# Editing a nanobody against a DUF296 domain-containing protein

Target, a DUF296 domain-containing protein from an Acidobacteriota bacterium: MKSQTFPQHRDHLLVLNPNDEFFACLTEFAKKTGIEGARFAAIGAFESSTVAYWNRETRQYENMEVSEQVEVASLSGSIGRSGDDVKIHAHAVLDRRYGSAIGGHLVRGVVYPTLEIFVVDYGTRLTRRMDDKTGLWLLDL

Starting nanobody, numbered sequentially along the chain: QVQLQESGGGLVQAGGSLRLSCAASGSVTSNALWTWYRQAPGKQREWVATMLNDGSTKYASSVEGRFTLSRDNAKNTVYLQMNSLKPEDTAVYYCNLVQNLEYYWGQGTQVTVSS

Modelled complex:
Amino acid sequence: MKSQTFPQHRDHLLVLNPNDEFFACLTEFAKKTGIEGARFAAIGAFESSTVAYWNRETRQYENMEVSEQVEVASLSGSIGRSGDDVKIHAHAVLDRRYGSAIGGHLVRGVVYPTLEIFVVDYGTRLTRRMDDKTGLWLLDL
Amino acid sequence: QVQLQESGGGLVQAGGSLRLSCAASGSVTSNALWTWYRQAPGKQREWVATMLNDGSTKYASSVEGRFTLSRDNAKNTVYLQMNSLKPEDTAVYYCNLVQNLEYYWGQGTQVTVSS
Repeated sequence: MKSQTFPQHRDHLLVLNPNDEFFACLTEFAKKTGIEGARFAAIGAFESSTVAYWNRETRQYENMEVSEQVEVASLSGSIGRSGDDVKIHAHAVLDRRYGSAIGGHLVRGVVYPTLEIFVVDYGTRLTRRMDDKTGLWLLDL
Repeated sequence: QVQLQESGGGLVQAGGSLRLSCAASGSVTSNALWTWYRQAPGKQREWVATMLNDGSTKYASSVEGRFTLSRDNAKNTVYLQMNSLKPEDTAVYYCNLVQNLEYYWGQGTQVTVSS
């Protein structure tokens, strides 16, 4: 187990509009605001999205396309850095029209009509480093 | 590591056509998703089109029927054929590739549609 304590933080709220894409918008915000370590949670809706499952045997993500309107019941994750690169790690649960759900690692999400993203900015860098054993960008505490 | 280079932008009259290219250098995996975005002056970057893993394509409603996304796997290149261009299509067009949750962006290519 590894841990890190944050004494203070700033809170941000982003509201995404129709045709905004979750990763594009959050990455741009993190760069503009100078966020180097944060967590977030979001609710809203996507008109088109992709989630993924990490297959440890192939060491690749298997994409699952969601080509229909969904409610974003859960979307949470973290913002870190690898050098100047923003690294966003997000998981989502997306509700379909009749209440069935699909979830996984979020790959893309095109917003309609809105997405509300609540960000807790720790004011400290959370470094992500490539882990050679898994091929994944893990937090390096 | 992957680097993306867009090309094919320029100035065109309304009703005209342009073909954008995005070429990737480096290793492109079979689970790569290719997306075009655009950003008009003073606006946020908006989604235009995505090529899914099965080769199918998705388009924003504002461009559907006018834009066509295709790829050449031998060249690690995707193309955006833009027909019936309108002044509101004026923007910097960005290519994005996401594979194994790694996001790569090009530098963008300017498209200007005059009326």

None of these binders has been made or assayed, and every structure and effect on binding is a prediction.

## Step 1: p.Leu33Thr/p.Tyr103Leu

The binder's Leu33, in CDR1, rests against target Thr50. Its Tyr103, in CDR3, lies on target Phe23 and hydrogen-bonds to the backbone of target Val107.

The variant ranks far lower than the starting design. No reliable binding mode emerges. Both replacements are smaller and may leave gaps, but their effects cannot be separated.

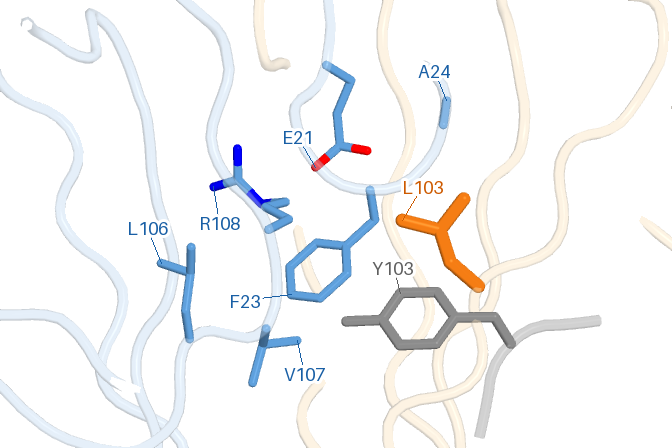
The p.Tyr103Leu edit near target Phe23 and Val107, with the old side chain gray, the new one orange and target residues blue. Dashes in these pictures mark polar contacts in a single prediction; the text counts only contacts that most of the models share.

## Step 2: p.Asn100Gln

In CDR3, Asn100 touches target Tyr61 and hydrogen-bonds to its backbone. Glutamine carries the same amide one carbon farther out.

The ranking is essentially unchanged, so the starting design remains the running best. Gln100 keeps both interactions and also bonds to target Gln60, while binder Glu102 gains a salt bridge to target Lys87. Lost packing at binder Asn53 and Val98 may offset these gains.

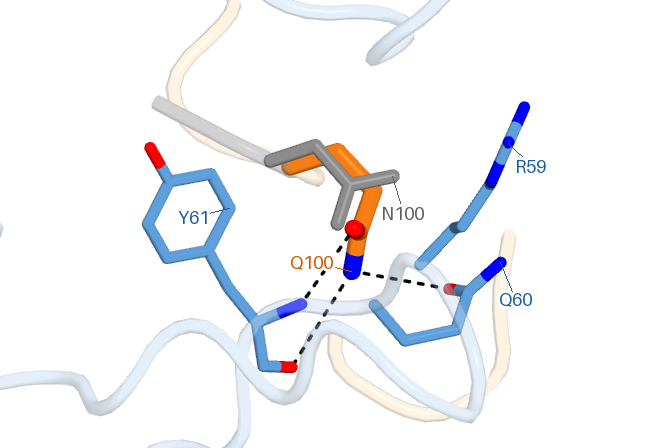
The p.Asn100Gln edit beside target Gln60 and Tyr61.

## Step 3: p.Asn100Ile

The same asparagine, bonded to the target's Tyr61 backbone, now gives way to a branched hydrocarbon.

This design ranks far lower, and its placement on the target is uncertain. Isoleucine's side chain cannot hydrogen-bond, which suggests that position 100 needs a polar group to meet that backbone.

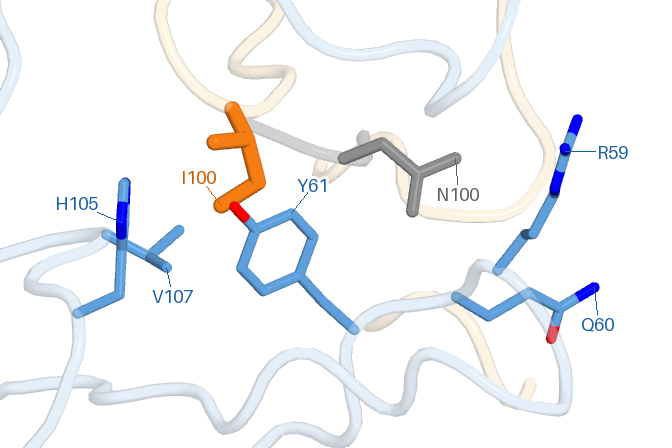
The p.Asn100Ile edit with target Gln60, Tyr61 and His105.

## Step 4: p.Asn100Ser/p.Leu101Asn

Next to Asn100 and its bond to target Tyr61, the binder's Leu101 nestles among target Tyr61, His105 and Val107.

Together the edits rank far lower, with no dependable model of the complex. Serine may be too short for the backbone bond, and asparagine is probably a poor match for the largely nonpolar patch that leucine covers.

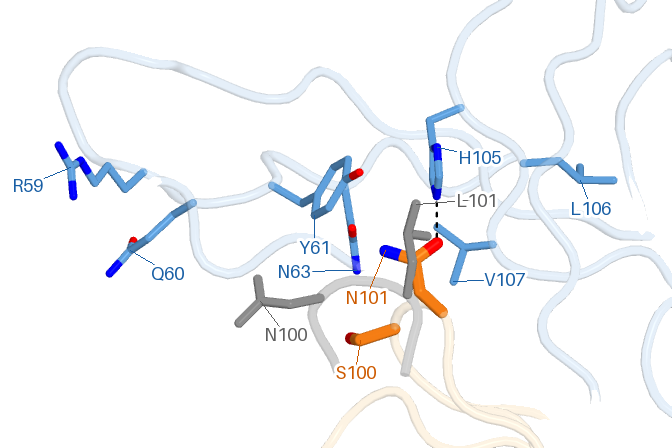
The p.Asn100Ser/p.Leu101Asn edits among target Tyr61, His105 and Val107.

## Step 5: p.Leu52Ala

Leu52, in CDR2, leans on target Glu65. Alanine trims it to a methyl group.

The result ranks about level with the running best and is not kept. Ala52 still touches Glu65. Binder Lys58 gains contact with target Ser48, while binder Asn53 loses its hold on target Asn63. Leucine's full bulk seems dispensable.

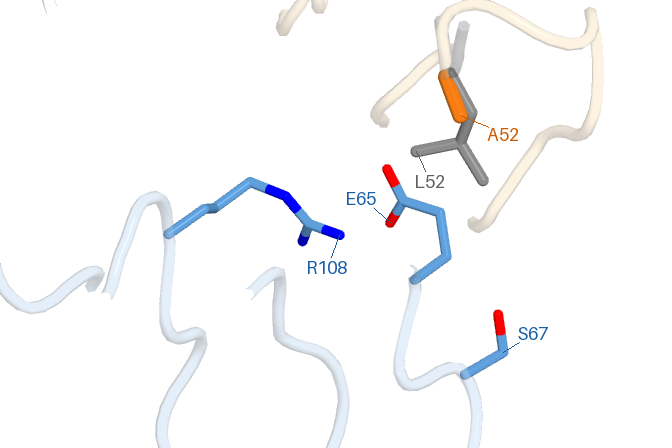
The p.Leu52Ala edit near target Glu65 and Arg108.

## Step 6: p.Leu33Gln/p.Asn53Arg

Binder Leu33 contacts target Thr50, and Asn53 in CDR2 both touches and hydrogen-bonds to target Asn63.

The pair ranks far lower and cannot be placed with confidence. Glutamine may be too polar for leucine's site, or arginine too long for asparagine's.

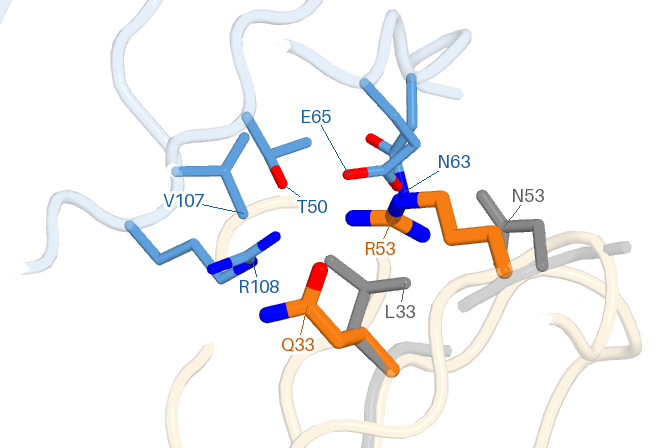
The p.Leu33Gln/p.Asn53Arg edits, laid onto the earlier design's pose, near target Thr50 and Asn63.

## Step 7: p.Leu33Ser/p.Leu52Phe

Two binder leucines change: Leu33, against target Thr50, shrinks to a small alcohol, and Leu52, against target Glu65, becomes aromatic.

Again the variant ranks far lower, without a trustworthy pose. Every polar replacement at 33 so far has fared this way, but always alongside another edit. Here the rigid ring could also be responsible.

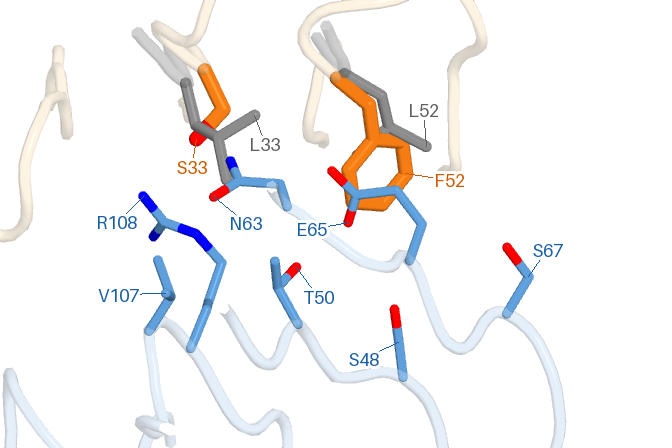
The p.Leu33Ser/p.Leu52Phe edits with target Ser48, Thr50 and Glu65.

## Step 8: p.Asn100Ser

Serine now replaces Asn100, the binder's link to the target's Tyr61 backbone, while Leu101 stays in place.

This edit ranks lower. Ser100 still touches Tyr61 but loses the hydrogen bond, and packing at binder Asn53 and Val98 also goes. Polarity apparently needs enough reach to be useful. The steeper fall in step 4 suggests that replacing Leu101 carries a cost of its own.

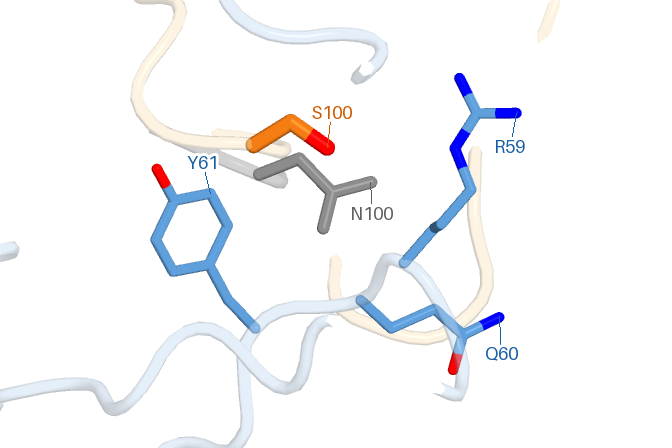
The p.Asn100Ser edit beside target Gln60 and Tyr61.

## Step 9: p.Glu102Pro

Glu102, in CDR3, lies against target Trp137 and hydrogen-bonds to it.

With proline, the design ranks far lower and has no convincing binding mode. Proline removes the carboxylate and restricts the backbone, so it may both break the bond and distort the loop that holds the neighboring contacts.

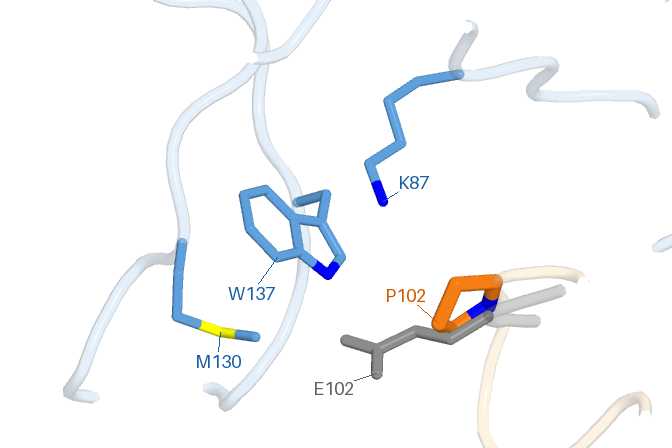
The p.Glu102Pro edit near target Lys87 and Trp137.

## Step 10: p.Thr50Arg/p.Val98Gly/p.Tyr103Arg

The binder's own Thr50, in CDR2, touches target Arg108. In CDR3, Val98 meets target Val107, and Tyr103 contacts target Phe23 and the Val107 backbone.

The triple variant ranks far lower, its pose unresolved. Arginine at 50 could repel target Arg108, and glycine at 98 removes a nonpolar contact, but no single edit can be blamed.

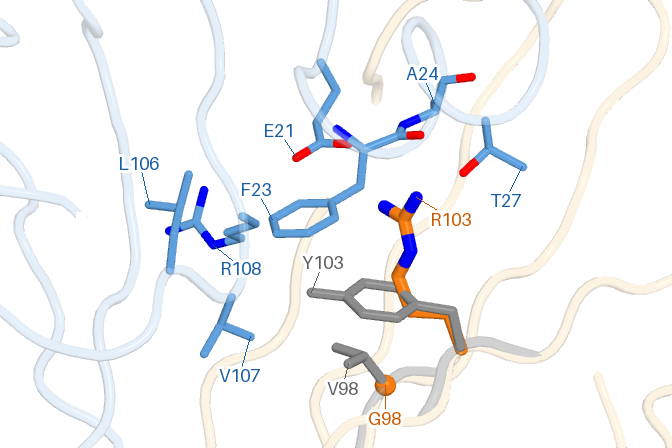
The p.Val98Gly/p.Tyr103Arg edits, laid onto the earlier design's pose, near target Phe23 and Val107.

## Step 11: p.Asn31Ile/p.Asn100Gly/p.Leu101Ser

Asn31 in CDR1 hydrogen-bonds to the target's Tyr61 backbone and, through its own backbone, to target Asn63. Binder Asn100 and Leu101 also engage Tyr61, with Leu101 extending to target His105 and Val107.

This combination ranks far lower, and the prediction settles on no firm pose. Removing all three side chains that meet Tyr61 probably dismantles an anchor of the interface.

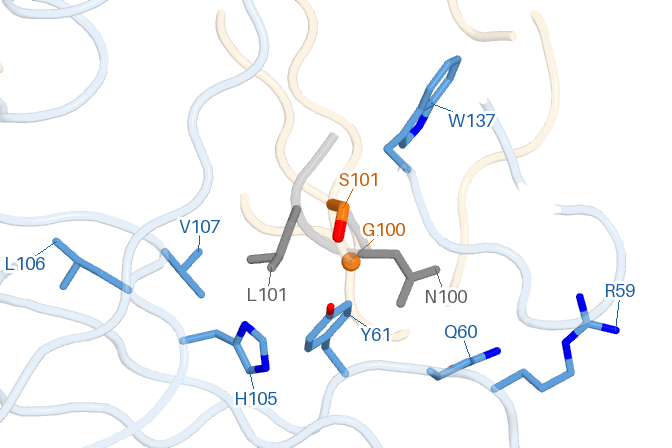
The p.Asn100Gly/p.Leu101Ser edits, laid onto the earlier design's pose, among target Tyr61, His105 and Val107.

## Step 12: p.Thr29Phe/p.Leu33Ile

Both edits fall in CDR1, where Thr29 has no consistent contact with the target and Leu33 sits against target Thr50.

The variant ranks higher and becomes the running best, carrying both edits forward. Ile33 keeps the Thr50 contact, and Phe29 makes no lasting one. Binder Lys58 gains a hydrogen bond to target Ser67, while binder Asn53 loses packing on target Asn63. Isoleucine preserves the nonpolar bulk at 33 and may seat the loop better, though the gain could come from either edit.

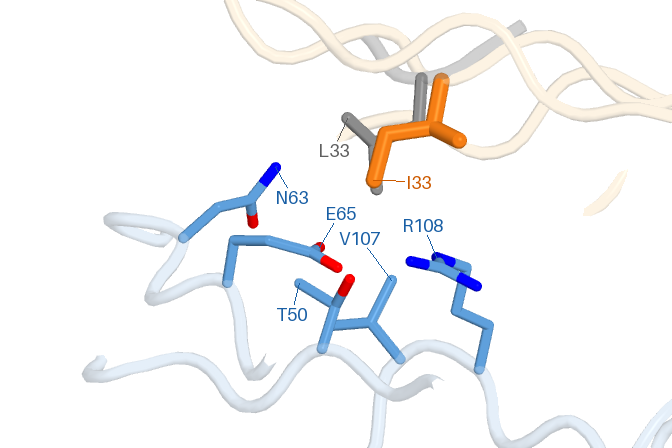
The p.Leu33Ile edit near target Thr50, Asn63 and Val107.

## Step 13: p.Leu52Pro/p.Asn100Gln

In the new running best, Leu52 touches target Glu65 and Arg108, and Asn100 retains its bond to the target's Tyr61 backbone.

The ranking hardly moves, and neither edit is kept. Pro52 contacts only Glu65, while Gln100 preserves the backbone bond and lies against target Gln60 and Tyr61. Binder Asn53 loses its bond to target Asn63. A compact residue at 52 and a longer amide at 100 again appear to be tolerated.

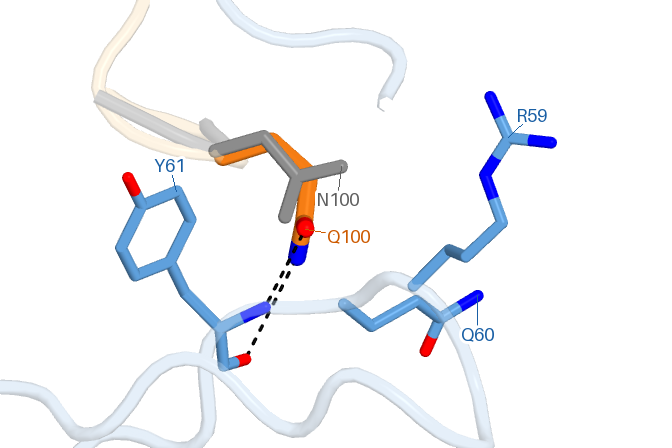
The p.Asn100Gln edit alongside target Arg59, Gln60 and Tyr61.

## Step 14: p.Leu52Tyr

Binder Leu52, which spans target Glu65 and Arg108, is exchanged for a large ring bearing a hydroxyl.

The design ranks far lower. Tyr52 keeps the Glu65 contact and even bonds to target Ser48, but loses Arg108. The bonds from binder Asn53 to target Asn63 and from binder Lys58 to target Ser67 also disappear. The ring probably pushes CDR2 out of position, at a cost that its new bond cannot repay.

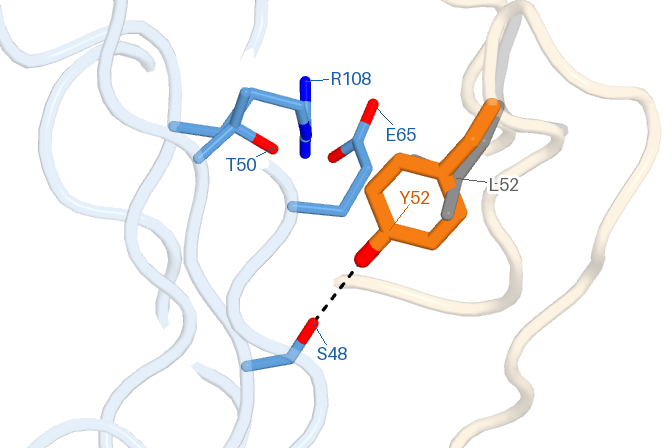
The p.Leu52Tyr edit with target Ser48, Glu65 and Arg108.

## Step 15: p.Leu52Ile/p.Tyr103Gly

Leu52, against target Glu65 and Arg108, becomes its isomer. Tyr103, which engages target Phe23 and the Val107 backbone, loses its side chain.

These edits rank lower than the running best. Ile52 touches only Glu65, and Gly103 has no persistent contact. Binder Asn53 and Val98 also lose interactions with target Asn63 and Val107, respectively. Leaving Phe23 uncovered is a plausible cause, although isoleucine may contribute.

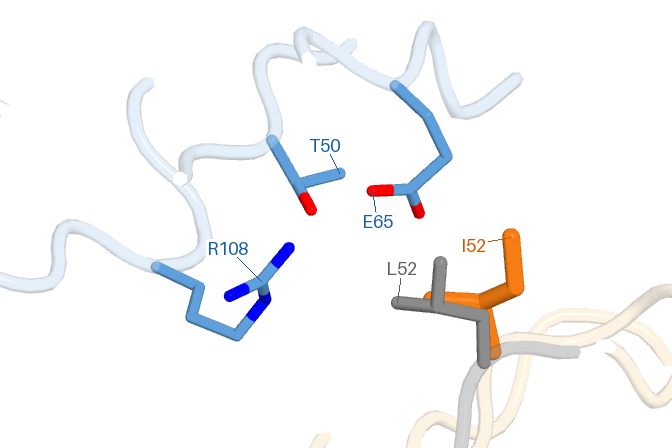
The p.Leu52Ile edit near target Thr50, Glu65 and Arg108.

## Step 16: p.Tyr103Arg

Binder Tyr103, resting on target Phe23 and bonded to the target's Val107 backbone, is replaced by arginine alone.

This variant ranks higher, and Arg103 joins the running best. It makes the same contacts as tyrosine, so these do not explain the gain. In general, arginine can lie against an aromatic ring while donating hydrogen bonds. The fall in step 10 now looks more likely to stem from the other two edits, though that design had a different CDR1.

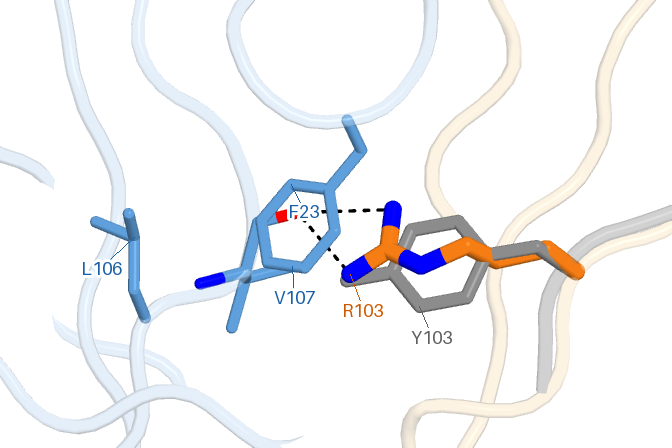
The p.Tyr103Arg edit beside target Phe23, Leu106 and Val107.

## Step 17: p.Leu52Met/p.Asn53Ser/p.Asn100Gln

In the running best, Leu52 now touches just target Glu65, and Asn53 bonds to target Asn63. Asn100 contacts target Gln60 and Tyr61, bonding to the latter's backbone.

The three edits together rank higher, and all are carried forward. Met52 reaches both Glu65 and Arg108. Ser53 hydrogen-bonds to Asn63 and Glu65, with a further bond from its backbone to Glu65, and Gln100 keeps asparagine's contacts. Binder Phe29 now meets target Gln60 and binder Lys58 bonds to the target's Glu47 backbone, while a few bonds elsewhere are lost.

Flexible methionine and small serine may let CDR2 settle closer. Since glutamine at 100 made little difference earlier, the CDR2 pair is the likelier source, but no variant isolates it.

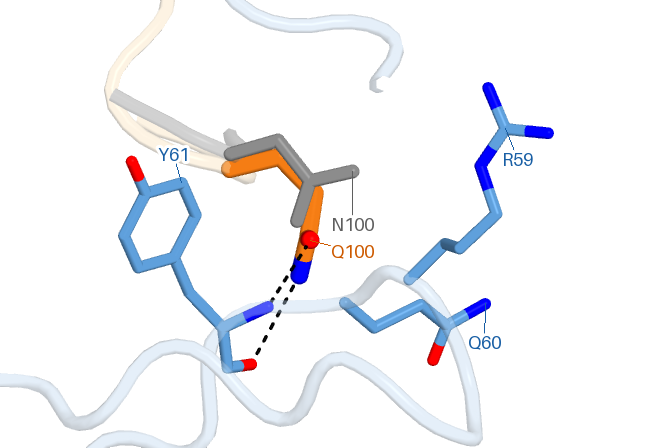
The p.Asn100Gln edit next to target Gln60 and Tyr61.

## Step 18: p.Arg103Tyr

Binder Arg103, in contact with target Phe23 and bonded to the Val107 backbone, returns to tyrosine.

The reversion ranks lower, so arginine stays. Tyr103 makes the same contacts, and the only loss is between framework Tyr37 and target Ala24. The preference for arginine thus holds in two backgrounds, though its cause remains unclear.

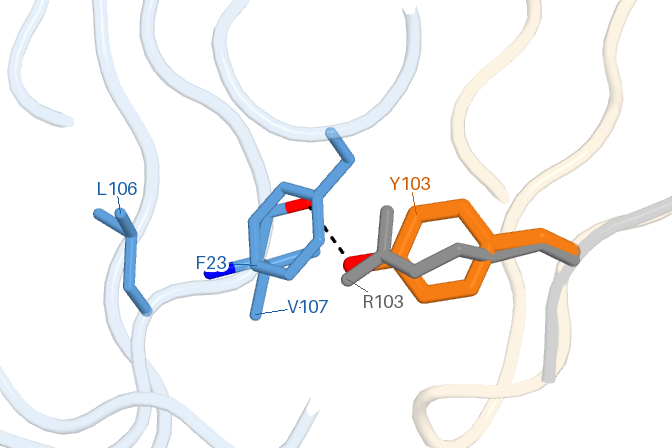
The p.Arg103Tyr edit with target Phe23, Leu106 and Val107.

## The final design

The overall best is the design from step 17, carrying p.Thr29Phe/p.Leu33Ile/p.Leu52Met/p.Asn53Ser/p.Asn100Gln/p.Tyr103Arg. It ranks far higher than the start, and its interface is predicted with confidence.

Final sequence: QVQLQESGGGLVQAGGSLRLSCAASGSVFSNAIWTWYRQAPGKQREWVATMMSDGSTKYASSVEGRFTLSRDNAKNTVYLQMNSLKPEDTAVYYCNLVQQLERYWGQGTQVTVSS

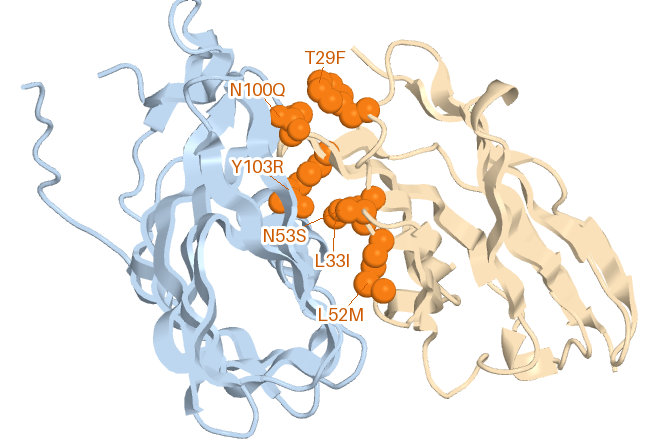
The whole final complex, with the target pale blue, the binder pale orange and side chains that differ from the start as orange spheres.

## What this target wants from a binder

The predictions favor a CDR3 with an amide at 100, asparagine or glutamine, that reaches the target's Tyr61 backbone. They favor keeping Leu101 against target Tyr61, His105 and Val107, and Glu102 against target Trp137 and Lys87. At 103, arginine is preferred to tyrosine for meeting target Phe23 and the Val107 backbone.

In CDR1, the favored design has nonpolar Ile33 on target Thr50 and Phe29 on target Gln60, with the backbone of Asn31 bonded to target Asn63. In CDR2, it pairs flexible Met52 with small, polar Ser53 around target Asn63, Glu65 and Arg108. The binder's unedited framework residues Tyr37, Trp47 and Trp105 complete the interface near target Glu21, Ala24 and Val110.

The clearest things to avoid, each modelled as a single edit, are isoleucine or serine at 100, proline at 102 and tyrosine at 52. Polar residues at 33 or 101, arginine at 50 or 53, glycine at 98, and leucine or glycine at 103 also appear unfavorable, but that evidence comes only from combined edits.